Side-chain replacements in a minibinder against a phage coil-containing protein

The target is a coil-containing protein from an unclassified Caudoviricetes virus.

Target sequence: MQHYFGKVGTNQLTSNRTGVCPEGFVPTKGNQKPPFDEWELSSDGSFIEIKKSNGELFAEEMTSLNDKHYQDVLDATNSYNIAKARDGSTETEKVIAARAKLADIDTQYEVDQLAIINKYYGA

Starting binder: SRRLRIRLEGASEEAVREAARNLQLLLRRVEEGDEYFIVENYRPISEETISALERMLRQFGRVEIVPQ

Predicted complex (target, then binder):
């Protein structure tokens, strides 16, 4: 039989067959596993569900999207700069292509941004 | 339009700043003596984005957004 132990105020869980509680841990109430995906342990060994607010979930999704957008812009700019440096010119065609790529990145960002906004703040 | 004037009664500058940051919009200095903010972008701000910003800020109080 496995015995379950958690660290109070954290989501750390361990188990063993001996029932010897590790230092800094407490037995879980009723020798249970956590019933939630996100949780922390209470001092009596019970599980507290950690739920993020809609505001927090929105901010997380927007942070991820904004990070991706930043990387996409950086990659497009670096690719243009490398091509320009290797060819030794500021050809009009390379500038036009770079502007088109950046415009596509910005267009996709706006689509994705509005989707996230509508998910959390509805029309 | 690339500039919005936002009046938000009862809310802090922090609420507007966070909303602007999440949408990659630039918050300009608060005008002296007024309770409004200027938010800008390098590309035009769509009507859909303006509507979304209004919905986000409405949770903090009455909001008026006027494109400049």
């Amino acid at each position: 039989m496995q015995h379950y132990f958690g660290k109070v105020g954290t989501n750390q869980l361990t188990s063993n067959r001996t029932g010897v509680c590790p230092e800094g841990f407490v037995p879980t109430k009723g020798n249970q596993k956590p019933p939630f995906d996100e949780w922390e342990l209470s001092s009596d060994g019970s599980f507290i569900e950690i739920k993020k607010s809609n505001g927090e979930l929105f901010a997380e999704e927007m942070t991820s999207l904004n990070d991706k957008h930043y990387q996409d812009v950086l990659d497009a700019t670096n690719s243009y700069n490398i091509a320009k440096a290797r060819d030794g010119s500021t050809e009009t065609e390379k500038v036009i292509a770079a502007r088109a790529k950046l415009a596509d990145i910005d267009t996709q960002y706006e689509v994705d941004q509005l989707a996230i906004i509508n998910k959390y703040y509805g029309a | 339009s690339r500039r919005l004037r936002i009046r938000l009664e009862g809310a802090s500058e922090e609420a507007v700043r966070e909303a602007a940051r999440n949408l990659q919009l630039l918050l300009r200095r608060v005008e002296e003596g007024d309770e409004y903010f200027i938010v800008e972008n390098y590309r035009p701000i769509s009507e859909e984005t303006i509507s979304a910003l209004e919905r986000m800020l409405r949770q903090f109080g009455r909001v008026e957004i006027v494109p400049q």

All structures and binding effects here come from model predictions and are not experimental observations.

The first mutant combines L23Y and R55E. In the starting binder, our initial parent sequence, L23 of helix 1 rests on target Q113 and I117 and makes a backbone hydrogen bond to Q113. R55 of helix 2 hydrogen-bonds to target N118 and the backbone of Y121 and G122. Predicted affinity after these replacements stands below that of the parent sequence. No reliable binding mode emerges, and either the bulkier ring or the reversed charge could be responsible.

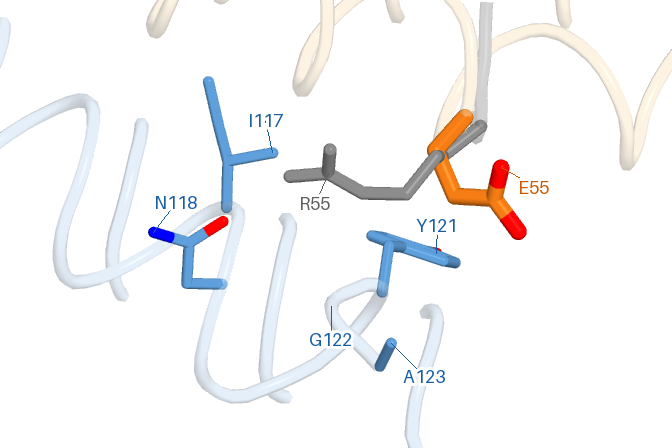
R55E near target N118, Y121 and G122, with the old side chain gray, the new one orange and target residues blue. Here and below, any dashes link polar atoms that lie close in one sampled model; the text counts only contacts that most of the models share.

M56R replaces a helix 2 methionine that lies against target F58 and Y121. The complex is likely far looser than with the parent sequence. The model cannot place this binder with confidence, probably because a charged group suits this aromatic patch poorly.

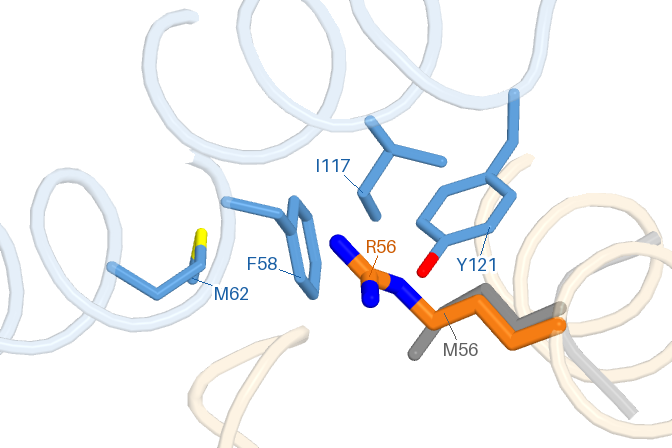
M56R overlaid on the parent pose, near target F58 and Y121.

R21M changes a helix 1 arginine that only grazes target N66. The affinity forecast is a decline from the parent sequence. Methionine also just grazes N66, and binder R55 stops resting on target G122, but these small differences do not clearly explain the result.

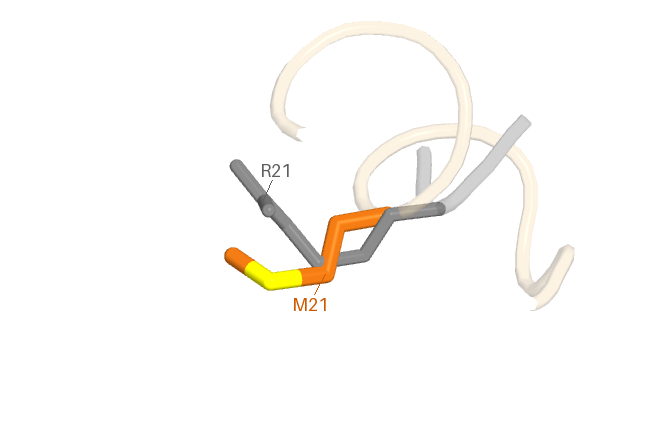
R21M, with no target residue close enough to draw.

The next mutant pairs L23F, at the leucine on target Q113 and I117, with R43Y, at a loop arginine that brushes target D106. Its computed binding strength shrinks. F23 keeps both neighbors but lacks the backbone hydrogen bond, Y43 settles against D106, and binder N22 leaves target M62. The lost bond may matter, as may removing a positive charge beside an aspartate.

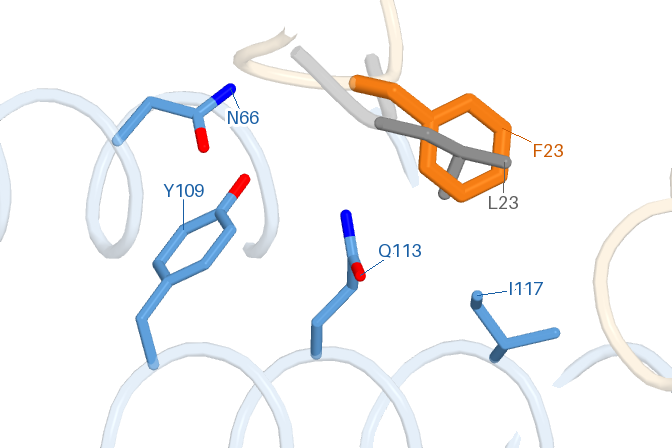
L23F near target Q113 and I117.

Q24N shortens a helix 1 glutamine that contacts target N66 and Y109 and hydrogen-bonds to N66. Modelled engagement of the target persists essentially unchanged. Asparagine keeps both neighbors and bonds to Y109 instead, so one polar interaction seems to stand in for another.

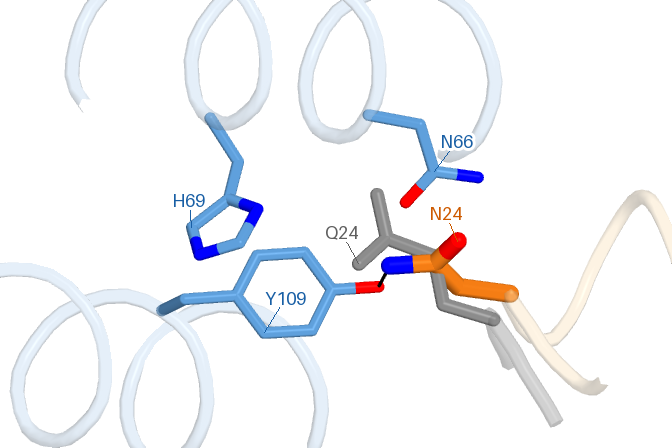
Q24N near target N66, H69 and Y109.

L23I puts a side chain branched close to the backbone in place of the leucine on target Q113 and I117. Set against the parent sequence, this mutant is a stronger predicted binder, and it becomes the new parent. The pose shifts, leaving I23 without a steady contact. Binder L25 gains contacts with target A59 and M62 and takes over from binder N22 the backbone hydrogen bond to N66. The benefit probably comes from this reseating of helix 1 rather than from contacts made by isoleucine itself.

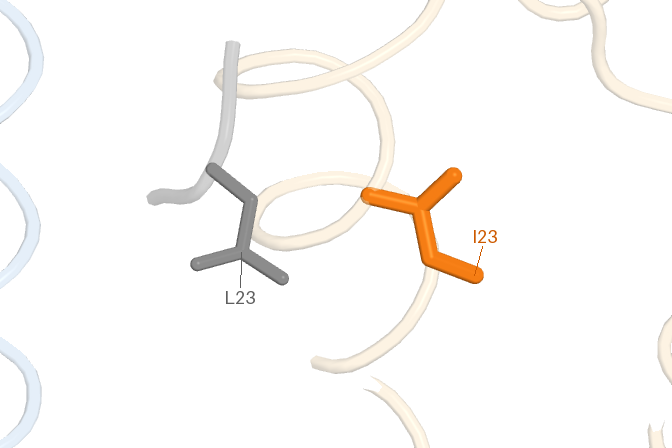
L23I, with the old binder laid onto the new pose and no target residue close enough to draw.

M56R is now tested in this background, where the methionine still touches target F58 and Y121. Predicted affinity stands far below that of the parent sequence. Again no dependable pose is found, suggesting that the aromatic patch disfavors arginine in either arrangement.

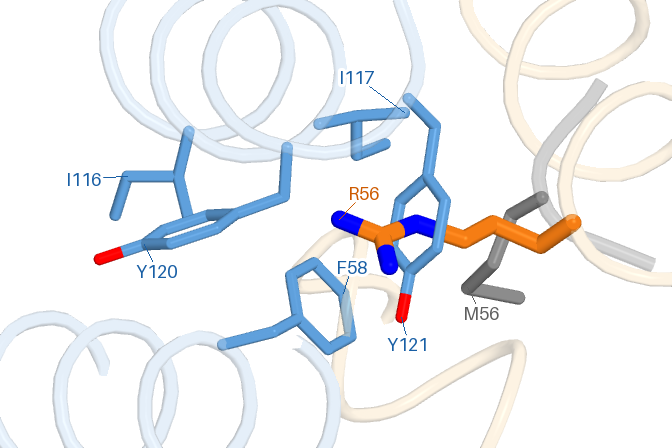
M56R overlaid on the parent pose, near target F58, I117 and Y121.

L25R and R43D come together. Binder L25 sits on target F58, A59 and M62, while R43 lies against target D106. The resulting complex is likely much looser, and its geometry is uncertain. One replacement puts a charge on a hydrophobic surface and the other brings two acids together, so either could account for the loss.

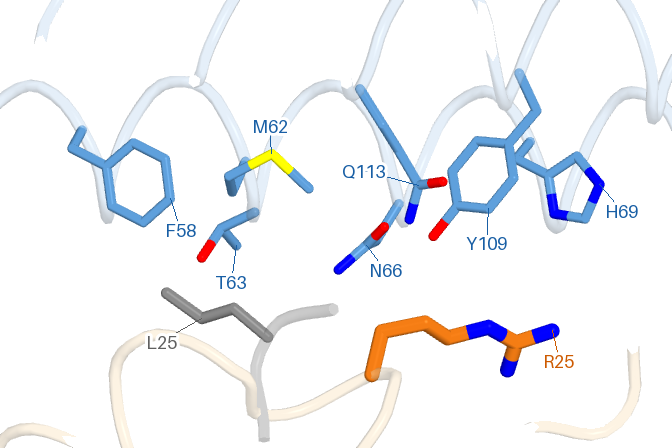
L25R overlaid on the parent pose, near target F58, M62 and N66.

Q68L alters the binder's C-terminal residue, which has no stable contact with the target. The affinity forecast shows no real departure from the parent sequence. Leucine also stays off the target, and although a couple of contacts change elsewhere, the replacement is not kept.

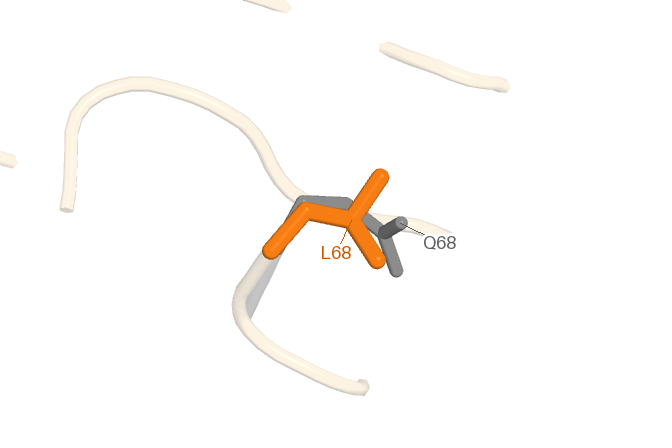
Q68L, with no target residue close enough to draw.

M56Y brings an aromatic ring to the position touching target F58 and Y121. Computed binding strength shrinks sharply, and no convincing pose remains. Since both tyrosine and arginine fail here, the site may need a side chain that is slim as well as nonpolar.

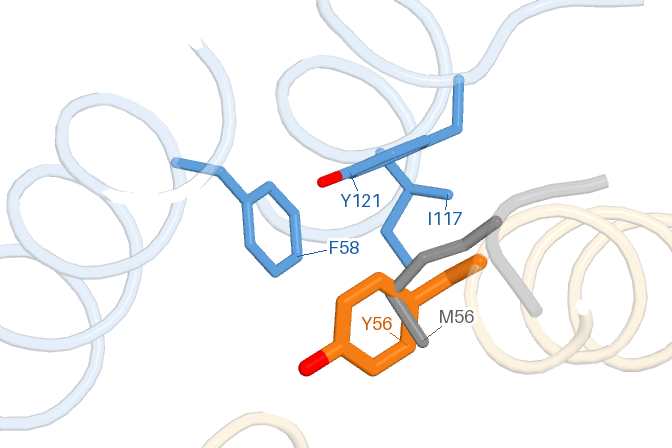
M56Y near target F58, I117 and Y121.

L26I changes a helix 1 leucine nestled among target F58, M62, Q113 and I117. Modelled engagement persists at about the same level, so the parent sequence stays. Isoleucine loses M62 but keeps the others and adds a backbone hydrogen bond to Q113. A hydrophobic residue of the same size appears adequate.

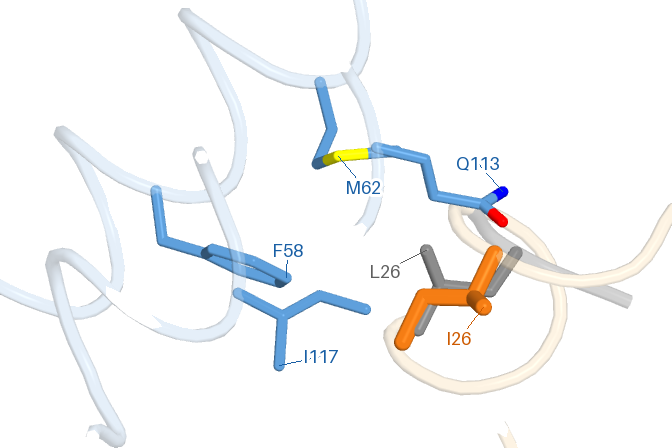
L26I among target F58, M62, Q113 and I117.

L25T places a smaller, polar residue where leucine covers target F58, A59 and M62. This mutant is a far weaker predicted binder than the parent sequence. Threonine retains M62 and the backbone bond to target N66 but no longer reaches F58 or A59, which points to the value of leucine's hydrophobic reach.

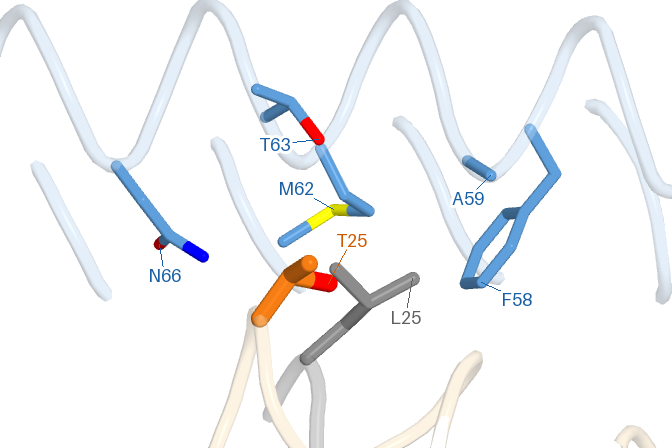
L25T near target F58, A59, M62 and N66.

L25P changes the same leucine, this time with A52G, at a helix 2 alanine resting on target I117. Predicted affinity stands far below that of the parent sequence. Proline keeps only M62 and loses the bond to N66, while glycine hardly reaches I117. Both residues also tend to destabilize helices, and their effects cannot be separated here.

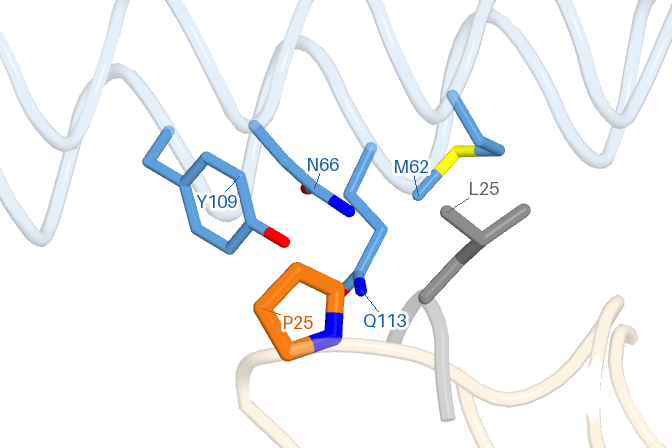
L25P near target M62 and N66, with the old binder laid onto the new pose.

L53I replaces a helix 2 leucine that makes no lasting target contact. The complex is likely tighter than with the parent sequence, and the replacement is carried forward. Isoleucine only skims target I117, but binder R21 gains a hydrogen bond to the backbone of target G55, and binder N22 gains one to target Y121. The effect may be indirect, through an adjustment in how the binder's helices sit.

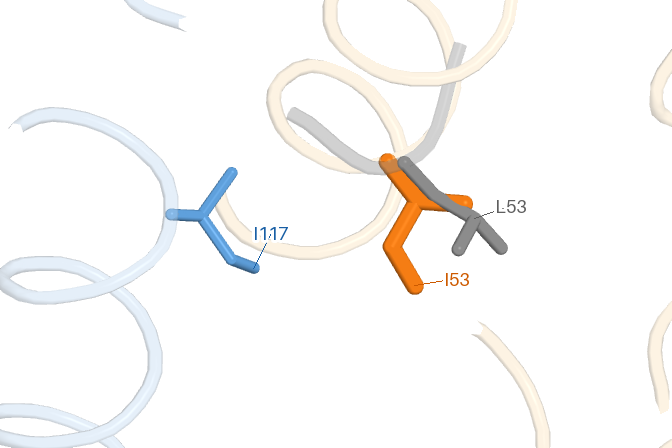
L53I near target I117.

E48D and A52M alter helix 2, where glutamate lies on target L114 and alanine on target I117. The affinity forecast is a steep decline from the parent sequence. The shorter D48 scarcely reaches L114, while M52 spreads over target L114, I117 and N118, and binder R21 loses its bond to target G55. Methionine may prop the helix away from the target, or the shorter acid may be at fault. Extra contacts need not mean a better fit.

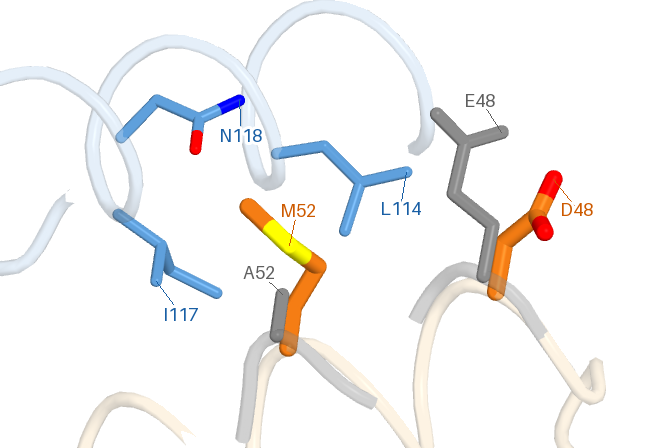
A52M and E48D near target L114, I117 and N118.

N22D accompanies L26Y. Binder N22 touches target F58 and hydrogen-bonds to Y121, while L26 contacts target F58, M62, Q113 and I117 and now has a backbone bond to Q113. Computed binding strength shrinks greatly. D22 loses its contacts, Y26 keeps only M62 and I117, and binder L25 slips off M62. A new charge beside aromatic rings and an oversized side chain are both plausible causes.

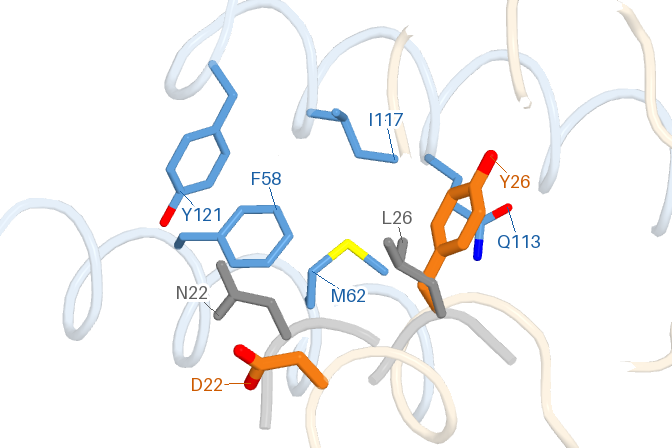
L26Y and N22D near target F58, M62, I117 and Y121.

I23L restores the original leucine, alongside R28P in the loop after helix 1. Neither I23 nor R28 contacts the target steadily. Modelled engagement intensifies, and this mutant becomes the parent sequence. Neither new residue makes a steady contact, and binder Y42 loses a hydrogen bond to target D106, so the contacts do not explain the gain. Proline might stiffen the loop, but it is not tested alone. L25 and L26 stay seated, so their arrangement does not require I23 in this background.

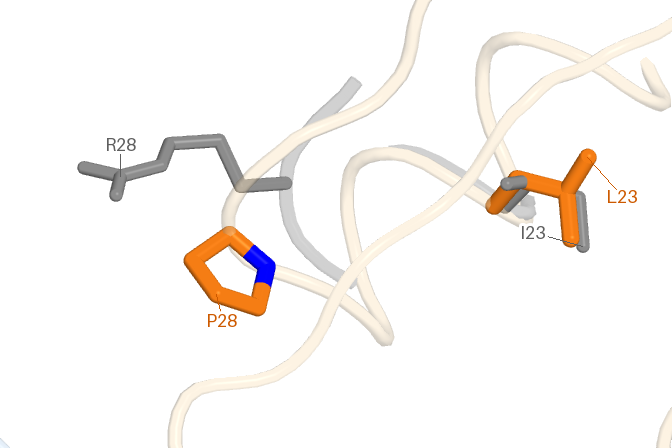
R28P and I23L, with no target residue close enough to draw.

L26Q puts a polar amide in place of the leucine among target F58, M62, Q113 and I117. Set against the parent sequence, this mutant is a much weaker predicted binder. Glutamine hydrogen-bonds to Q113 but gives up the hydrophobic packing, and binder R21 and N22 lose contacts too. A hydrogen bond seems a poor substitute for filling this nonpolar site.

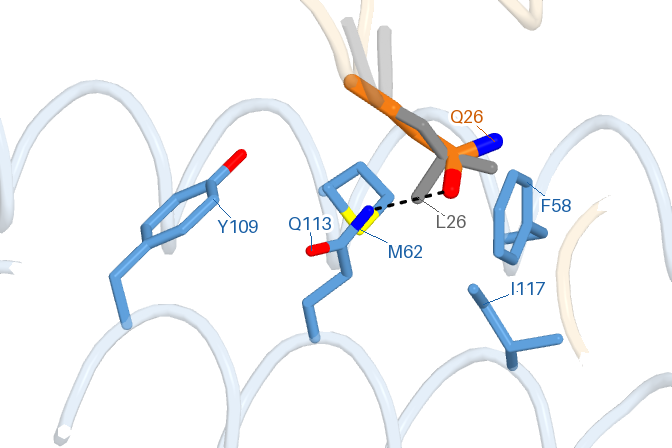
L26Q among target F58, M62, Q113 and I117.

The best design differs from the start only by R28P and L53I. It has a confidently modelled interface and is predicted to bind far better than the starting binder.

Final binder: SRRLRIRLEGASEEAVREAARNLQLLLPRVEEGDEYFIVENYRPISEETISAIERMLRQFGRVEIVPQ

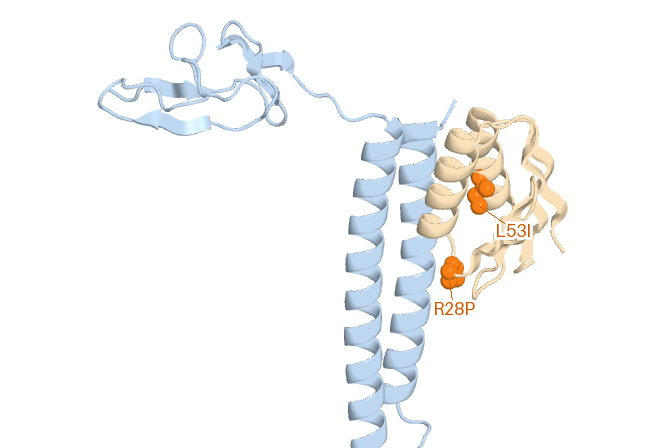
The whole final complex, with the target pale blue, the binder pale orange and side chains that differ from the start as orange spheres.

For this target, the predictions favor medium-sized hydrophobic side chains on the helical surface formed by its F58, A59, M62, I117 and Y121. In the binder, that means leucine at 25, leucine or isoleucine at 26, and methionine at 56. A small A52 against target I117 and a long E48 against target L114 also look worth keeping, though their replacements are tested only in pairs.

Polar binder residues surround this core. R21 hydrogen-bonds to target G55, N22 to Y121, R43 to D106, S46 and T49 to E110, and R55 to N118, while the backbone at 25 and 26 bonds to target N66 and Q113. The predictions argue against charged or polar side chains at binder positions 25, 26 and 56, and against tyrosine at 56. With less certainty, they also disfavor a large ring at 26, acids at 22, 43 and 55, and proline or glycine within the contacting helices. They favor I53 and the combination of L23 with P28, residues that make little or no contact with the target themselves.